# Shaping a minibinder for an HTH crp-type protein

A phenylalanine on a strand, with leucines and isoleucines for company, marks this binding site, which also takes in aromatic loop residues and several lysines. The target is an HTH crp-type domain-containing protein from Anaerofustis stercorihominis, and the binder is a helical minibinder of 83 residues. Every structure and binding outcome here is computed, with no experiment behind it.

Target sequence: MKKNKAQLILNEIEKRTSDLPKDYFLDSKDFNYSYYSTISVANDLNMQRTNVSKCLNELVEDKILIKITGKPILYFHKKSLKKILIRI

Starting binder: SARRILDILVEAVRRNPGAAILATALITYIREEVRDDEELSEETREEELALVREAFRQVLIIARASGKFSPEFLQFLQEAIQQ

Here is the predicted structure of the unmutated complex.
């Protein structure tokens, strides 16, 4: 069960990061970064926040995600960030 | 080149400080790519990492002046400048 939940968490982060708008970065005045938080992911997947946080941090250790500390803590999928950089 | 991309990211934050978090994630990605690129000479790697640290410094200046970001995020940037 944990391996299936970990894949669901990874898929959700990849989806969220892949849809970052180019205009948000260049011209947008707003960024809803709560969308990339542990709380948002846990709520949408109906999972306990502590289990999601553990999985996300393990994915950072495995160099799949990038973690930006703050309030809230945010996680970004490296593949999706690469796609943004290629367009720049 | 890393210099051109980093300049574009810092300029985006200057135009919109709200972009600081996404720009920080992108600069962090660049740092990891530079650290992991085995084809770079030691000299070139250090030059590119210095550009990365300067980009983090410029983002920190903007983010702090905006007053919009948590102390935890500002601390992330301060630590990134040291790395």
């Amino acid at each position: 069960m944990k391996k299936n939940k970990a894949q669901l968490i990874l898929n959700e982060i990849e989806k969220r990061t892949s849809d970052l708008p180019k205009d948000y970065f260049l011209d947008s005045k707003d960024f809803n970064y709560s969308y990339y938080s542990t709380i948002s992911v846990a709520n949408d997947l109906n999972m306990q926040r502590t289990n999601v946080s553990k999985c996300l941090n393990e994915l950072v250790e495995d160099k799949i995600l990038i973690k930006i500390t703050g309030k809230p803590i945010l996680y970004f999928h490296k593949k999706s960030l690469k796609k943004i950089l290629i367009r720049i | 080149s890393a210099r051109r991309i980093l300049d574009i990211l810092v300029e985006a934050v200057r135009r919109n400080p709200g972009a600081a978090i996404l720009a920080t994630a992108l600069i962090t990605y660049i740092r990891e790519e530079v650290r992991d690129d085995e084809e770079l000479s030691e000299e070139t790697r250090e030059e590119e990492l210095a550009l990365v640290r300067e980009a983090f410094r410029q983002v920190l200046i903007i983010a702090r002046a905006s007053g919009k970001f948590s102390p935890e995020f500002l601390q992330f940037l301060q630590e990134a400048i040291q790395q």

At the outset, binder helix 2 lies across the site, with helices 1 and 4 contributing at its edges. Each mutant changes the binder and is compared with the current lead, the best design up to that point.

## Helix 1 and the edges of the site

Would A12G/N16Q/G18A/E32Q alter how the binder holds the target? Yes, it is predicted to bind more strongly, and becomes the current lead. In the loop after helix 1, the longer Q16 reaches target K29, where N16 lay against S28. A18 in helix 2 brushes target S28 and Y33. Meanwhile, G12 largely lets go of target F25, and neutral Q32 gives up the salt bridge to target K78. No single change can claim the gain.

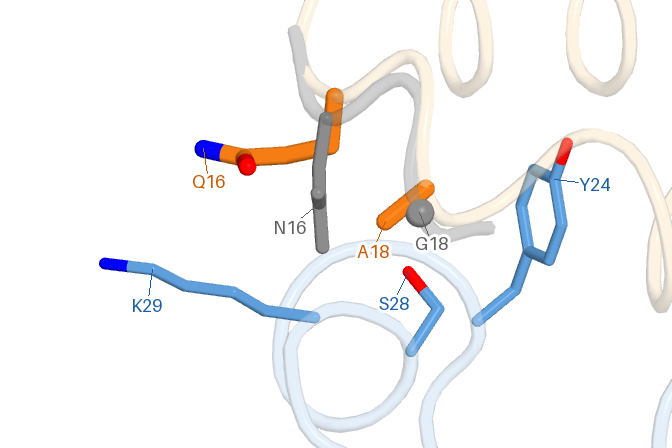
N16Q and G18A near target Y24, S28 and K29, with old side chains in gray, new ones in orange and target residues in blue. In every panel, a dashed line is a polar contact in that particular model; the description keeps to bonds found in a majority of the models.

In which direction, if any, does R4N move binding? Neither way in the model, so the current lead stays. R4 in helix 1 only grazes target I88, and the shorter asparagine finds no lasting partner. Binder L9 also leaves I88, apparently at little cost.

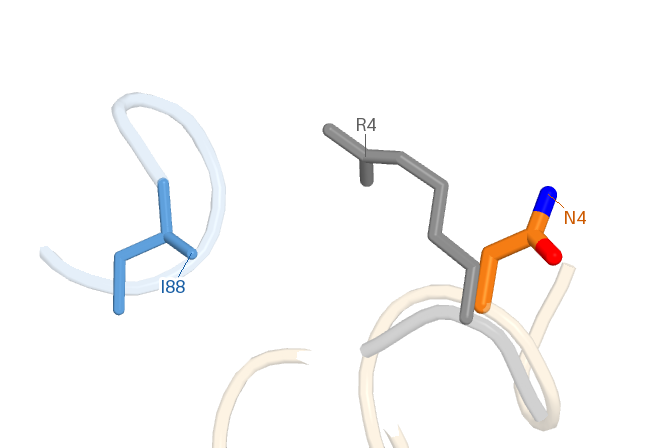
R4N beside target I88.

## Helix 2 and its surroundings

What effect does L26R/Y29F/E72K/F76Y have on affinity? Predicted affinity falls, and the mutant is dropped. L26 in helix 2 nestles among target Y24, L81, I84 and L85, whereas arginine retains only L81. F29 also loses target L85. In helix 4, K72 and Y76 keep their predecessors' contacts. Placing a charge against a hydrophobic patch is a plausible cause, though it is not tested alone.

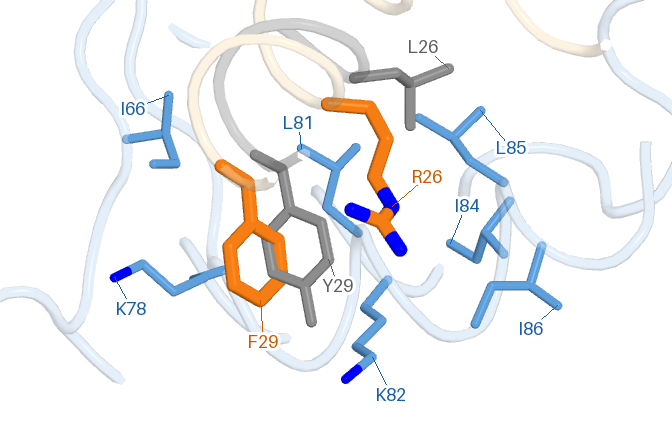
Y29F and L26R with target I66, K78, L81, K82, I84 and L85.

Would E48D make the binder bind any differently? Yes, more strongly by prediction, and it is carried forward. Position 48 lies in helix 3, where neither acidic side chain has a steady contact with the target, so the contacts do not explain the gain.

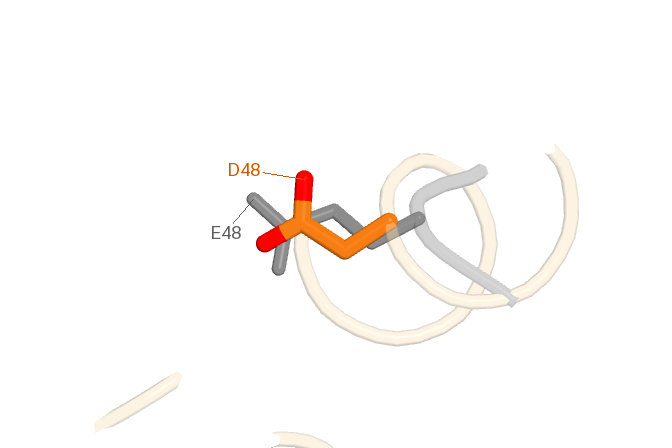
E48D, with no target residue near enough to draw.

Which way does binding go with R15L/Y29A/F69Y/S70L? It shows no computed shift, and the current lead stands. Y29 spans target I66, K78, K82 and L85, while alanine reaches only I66. In the loop before helix 4, L70 rests on target K71 in place of serine's backbone hydrogen bond, and Y69 skims target Y33. Position 15 stays clear of the target. The large ring at 29 seems dispensable, unless the other changes compensate.

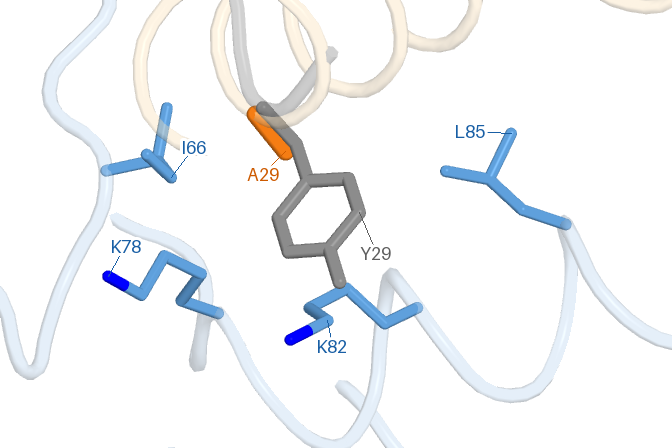
Y29A with target I66, K78, K82 and L85.

How does Y29V/F76S affect affinity? Modelled affinity rises, making this the current lead. Compact, branched V29 keeps tyrosine's partners and adds target L81, while binder E33 forms a salt bridge with target K82. In helix 4, S76 releases target I68 but stays against T69. Valine may fit the hydrophobic surface more snugly, but the two changes share the credit.

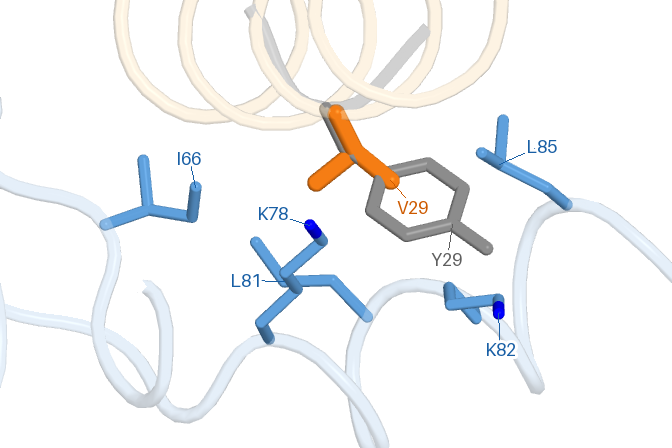
Y29V with target I66, K78, L81, K82 and L85.

Would E11M/I21L/V29A/E33P change the binder's grip? Yes, it is predicted to be far weaker, and the mutant is discarded. I21 sits against target Y33, L74 and F76, whereas leucine merely brushes I68 and L74. A29 retains only target L81, and M11 loses a faint touch on target F25. P33 removes the salt bridges to target K78 and K82 and, lacking a backbone NH, may disturb helix 2. Any of the helix 2 changes could contribute.

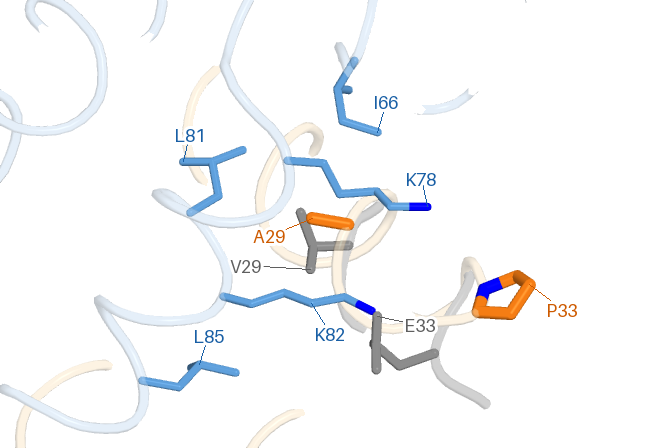
V29A and E33P with target I66, K78, L81, K82 and L85.

In which direction does V13P/L26N/E72D/F73L take binding? Sharply downward in the model, so the current lead remains. Polar N26 keeps target L81 and L85 but loses Y24 and I84. L73 moves from target I68 to Y33, and D72 from target G70 to K71. Proline at 13 may distort helix 1, which would fit the loss of binder L9's backbone hydrogen bond to target Y24. The causes cannot be separated.

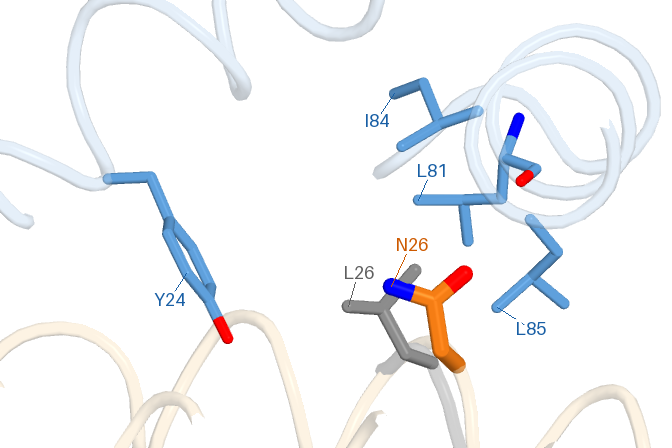
L26N with target Y24, L81, I84 and L85.

What does G12L/A19M/A25V/Q32E do to affinity? Computed affinity drops steeply, and none of the changes is kept. On the surface they look helpful: V25 adds target L81 to alanine's I68 and F76, M19 settles on target Y24, and E32 turns a hydrogen bond to target K78 into a salt bridge. Yet L12 finds no partner, and binder L9 and R15 lose target Y24 and F25. The added bulk may keep helix 1 from seating.

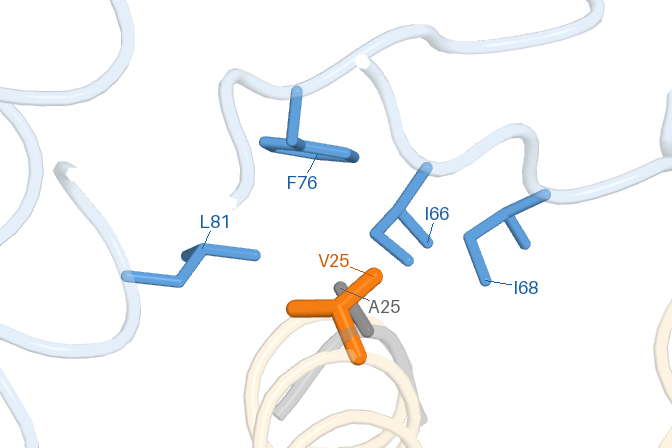
A25V with target I66, I68, F76 and L81.

## The flanking helices

Would F73I leave binding any different? Yes, weaker by prediction, so phenylalanine stays. F73 in helix 4 lies on target I68, while isoleucine meets target Y33 instead. Binder I21 loses target L74, and A18 loses its backbone hydrogen bond to Y33, despite new hydrogen bonds to target T69 elsewhere. Both side chains are hydrophobic, so phenylalanine's particular shape probably matters.

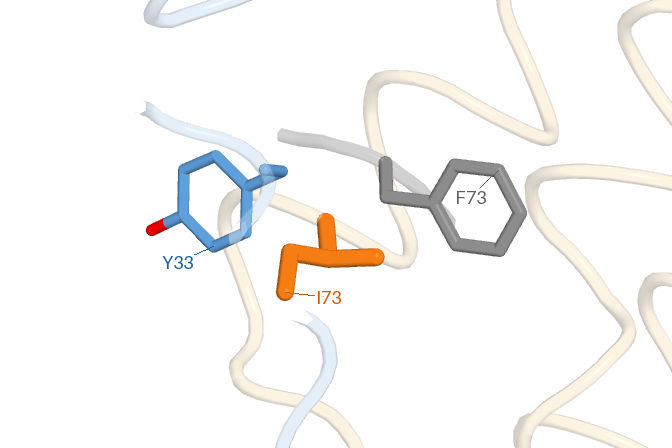
F73I beside target Y33, with the old binder laid onto the new pose.

Does I8Y/L9V send binding up or down? Neither, as modelled, and the current lead is retained. Y8 keeps target I88 and trades F25 for Y24. V9 only skims target Y24 and I88, without leucine's backbone hydrogen bond to Y24. The new ring may make up for the smaller neighbor, or this edge may simply be forgiving.

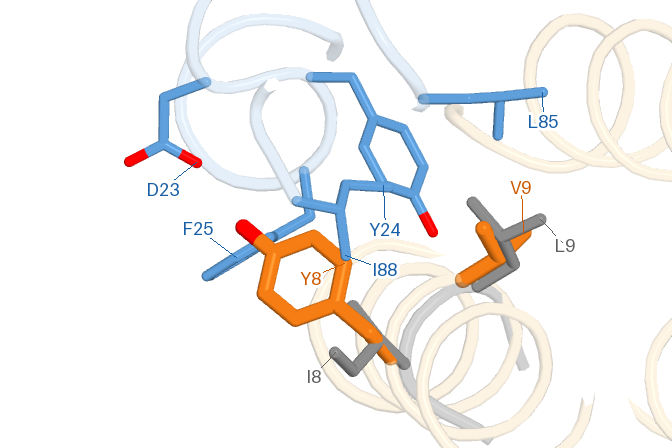
I8Y and L9V with target Y24, F25, L85 and I88.

What is the effect of E11I/E72R on affinity? None is discernible in the prediction, so the pair is not adopted. I11 gives up glutamate's marginal contact with target F25. R72 rests on target G70 just as E72 does, which suggests that this contact depends little on charge.

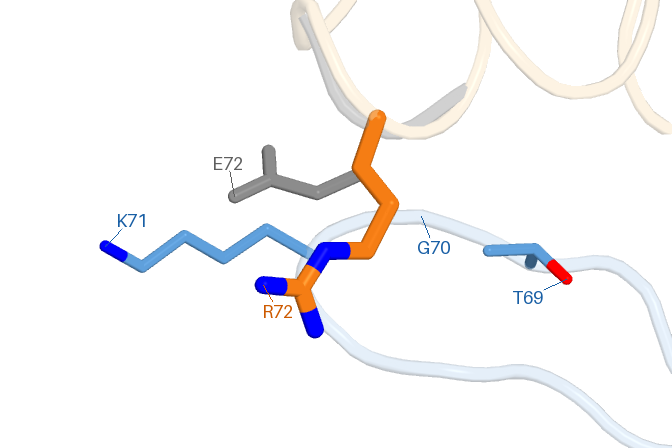
E72R with target T69, G70 and K71.

Would E72P/F73W bind the target differently? Yes, it is expected to bind more weakly, and is set aside. P72 loses target G70, W73 loses target I68, and binder S70 no longer hydrogen-bonds to the backbone of target K71. Rigid proline or the larger ring may unseat the start of helix 4. Being aromatic does not by itself secure the contact at 73.

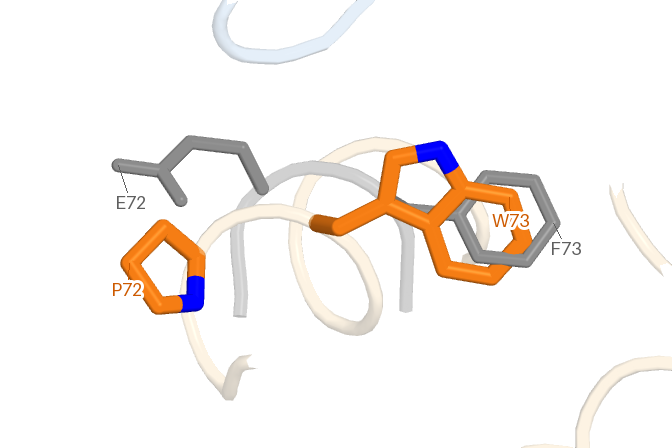
E72P and F73W, with the old binder laid onto the new pose and no target residue near enough to draw.

In which direction does S76I move binding? Predicted binding deteriorates greatly, and serine is kept. S76 lies against target T69, whereas isoleucine engages target I68 and L74. The pose shifts, and binder L9 and R15 lose target Y24 and F25. Earlier leads carry phenylalanine here, so size alone is an unlikely explanation. Isoleucine's branching next to the backbone may suit this spot poorly.

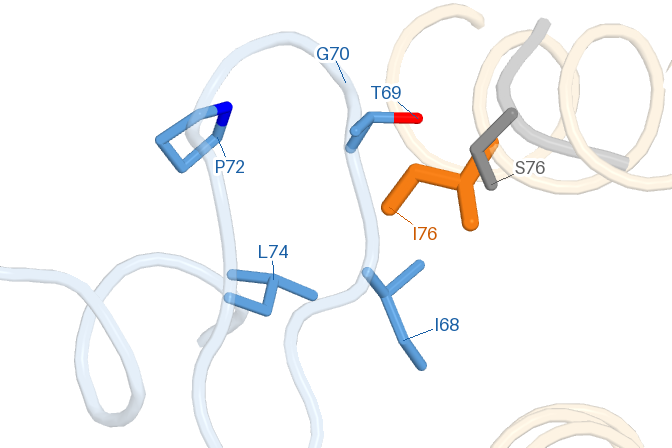
S76I with target I68, T69, G70 and L74, the old binder laid onto the new pose.

## The central face of helix 2

How does I8F/L26M/E33Q/F73Q affect affinity? Modelled affinity decreases sharply, and the mutant is dropped. F8 loses target F25, and M26 keeps target L81, I84 and L85 but loses Y24. Neutral Q33 cannot form the salt bridges to target K78 and K82, and polar Q73 leaves target I68. These mostly modest substitutions erode several parts of the interface at once, and their costs may add up.

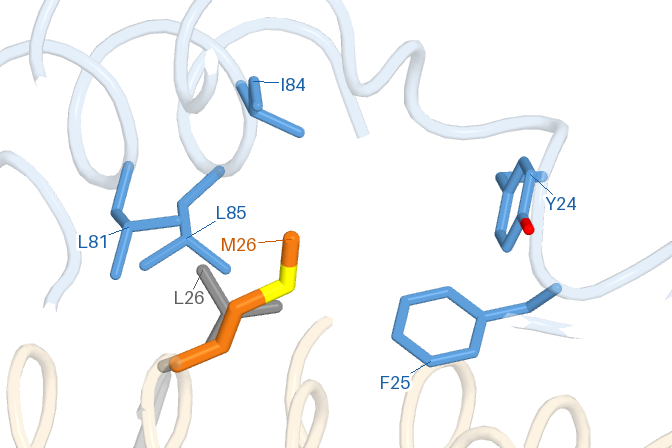
L26M with target Y24, F25, L81, I84 and L85.

Would L26R/V29F alter the strength of binding? Yes, it is predicted to be much weaker, so the current lead holds. R26 abandons leucine's hydrophobic patch and hydrogen-bonds to the backbone of target P21. F29 keeps target K78, K82 and L85 but misses I66 and L81. The new hydrogen bond seems poor compensation for the lost packing, though neither change is isolated.

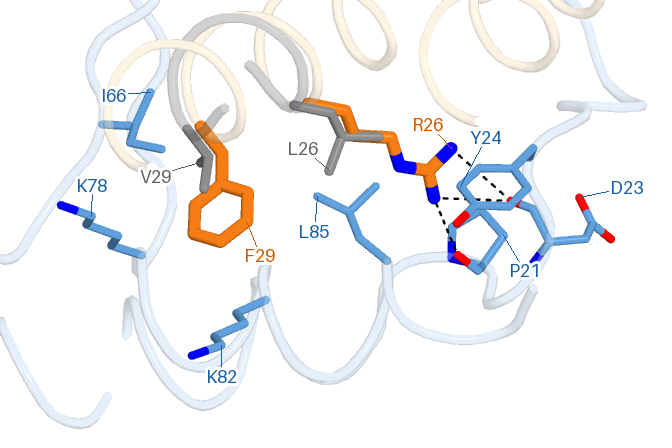
V29F and L26R with target P21, Y24, I66, K78, K82 and L85.

Which way does binding move with A25M? Far downward in the computation, and alanine stays. Methionine adds target L20 and L81 to alanine's I68 and F76, but binder I21 loses target F76, L22 loses its backbone hydrogen bond to target Y33, and R15 loses target F25. Together with the mutant containing A25V, this suggests that extra bulk here props helix 2 away from the target.

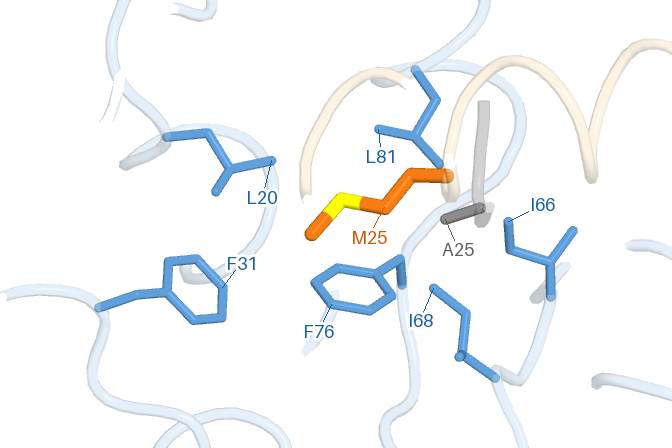
A25M with target L20, F31, I66, I68, F76 and L81.

## The resulting complex

The best design overall carries A12G/N16Q/G18A/Y29V/E32Q/E48D/F76S. It is predicted to bind far better than the starting binder, and its interface is modelled with confidence.

Final binder: SARRILDILVEGVRRQPAAAILATALITVIRQEVRDDEELSEETREEDLALVREAFRQVLIIARASGKFSPEFLQSLQEAIQQ

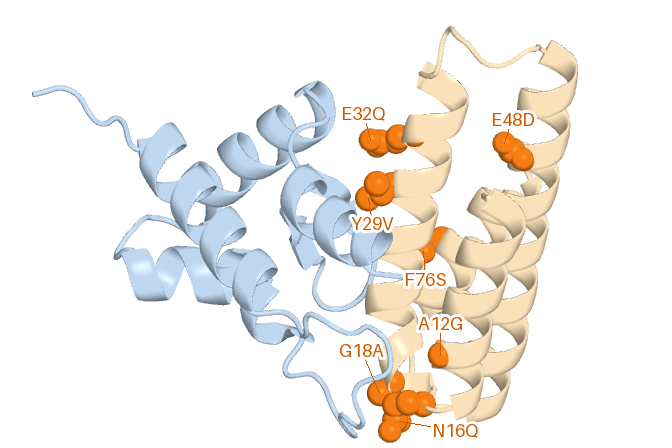
The whole final complex, with the target in pale blue, the binder in pale orange and side chains that differ from the start as orange spheres.

## What this target wants

The predictions favor a closely fitted hydrophobic face on binder helix 2. Its main pieces are isoleucine at 21 against target Y33, L74 and F76; a small alanine at 25 over target I68 and F76; leucine at 26 against target Y24, L81, I84 and L85; and valine at 29 bridging target I66 and the helix that bears L81. Of these, only position 25 is tested alone.

Around that face, the favored design places acidic E33 and D36 opposite target K78, K82 and K63, and glutamines at 16 and 32 against target K29 and K78. In binder helix 4, the predictions prefer phenylalanine at 73 on target I68 and serine at 76 beside target T69. Binder helix 1 covers target Y24, F25 and I88 and appears more tolerant at positions 4, 8, 9 and 11. Aspartate at 48 is favored for no visible reason.

The predictions argue against bulk at 25 and isoleucine at 73 or 76. Less directly, they discourage polar or charged side chains at 26, loss of the charge at 33, and prolines in the contacting helices. A larger side chain that touches more of the target can still weaken predicted binding, apparently by unseating its neighbors.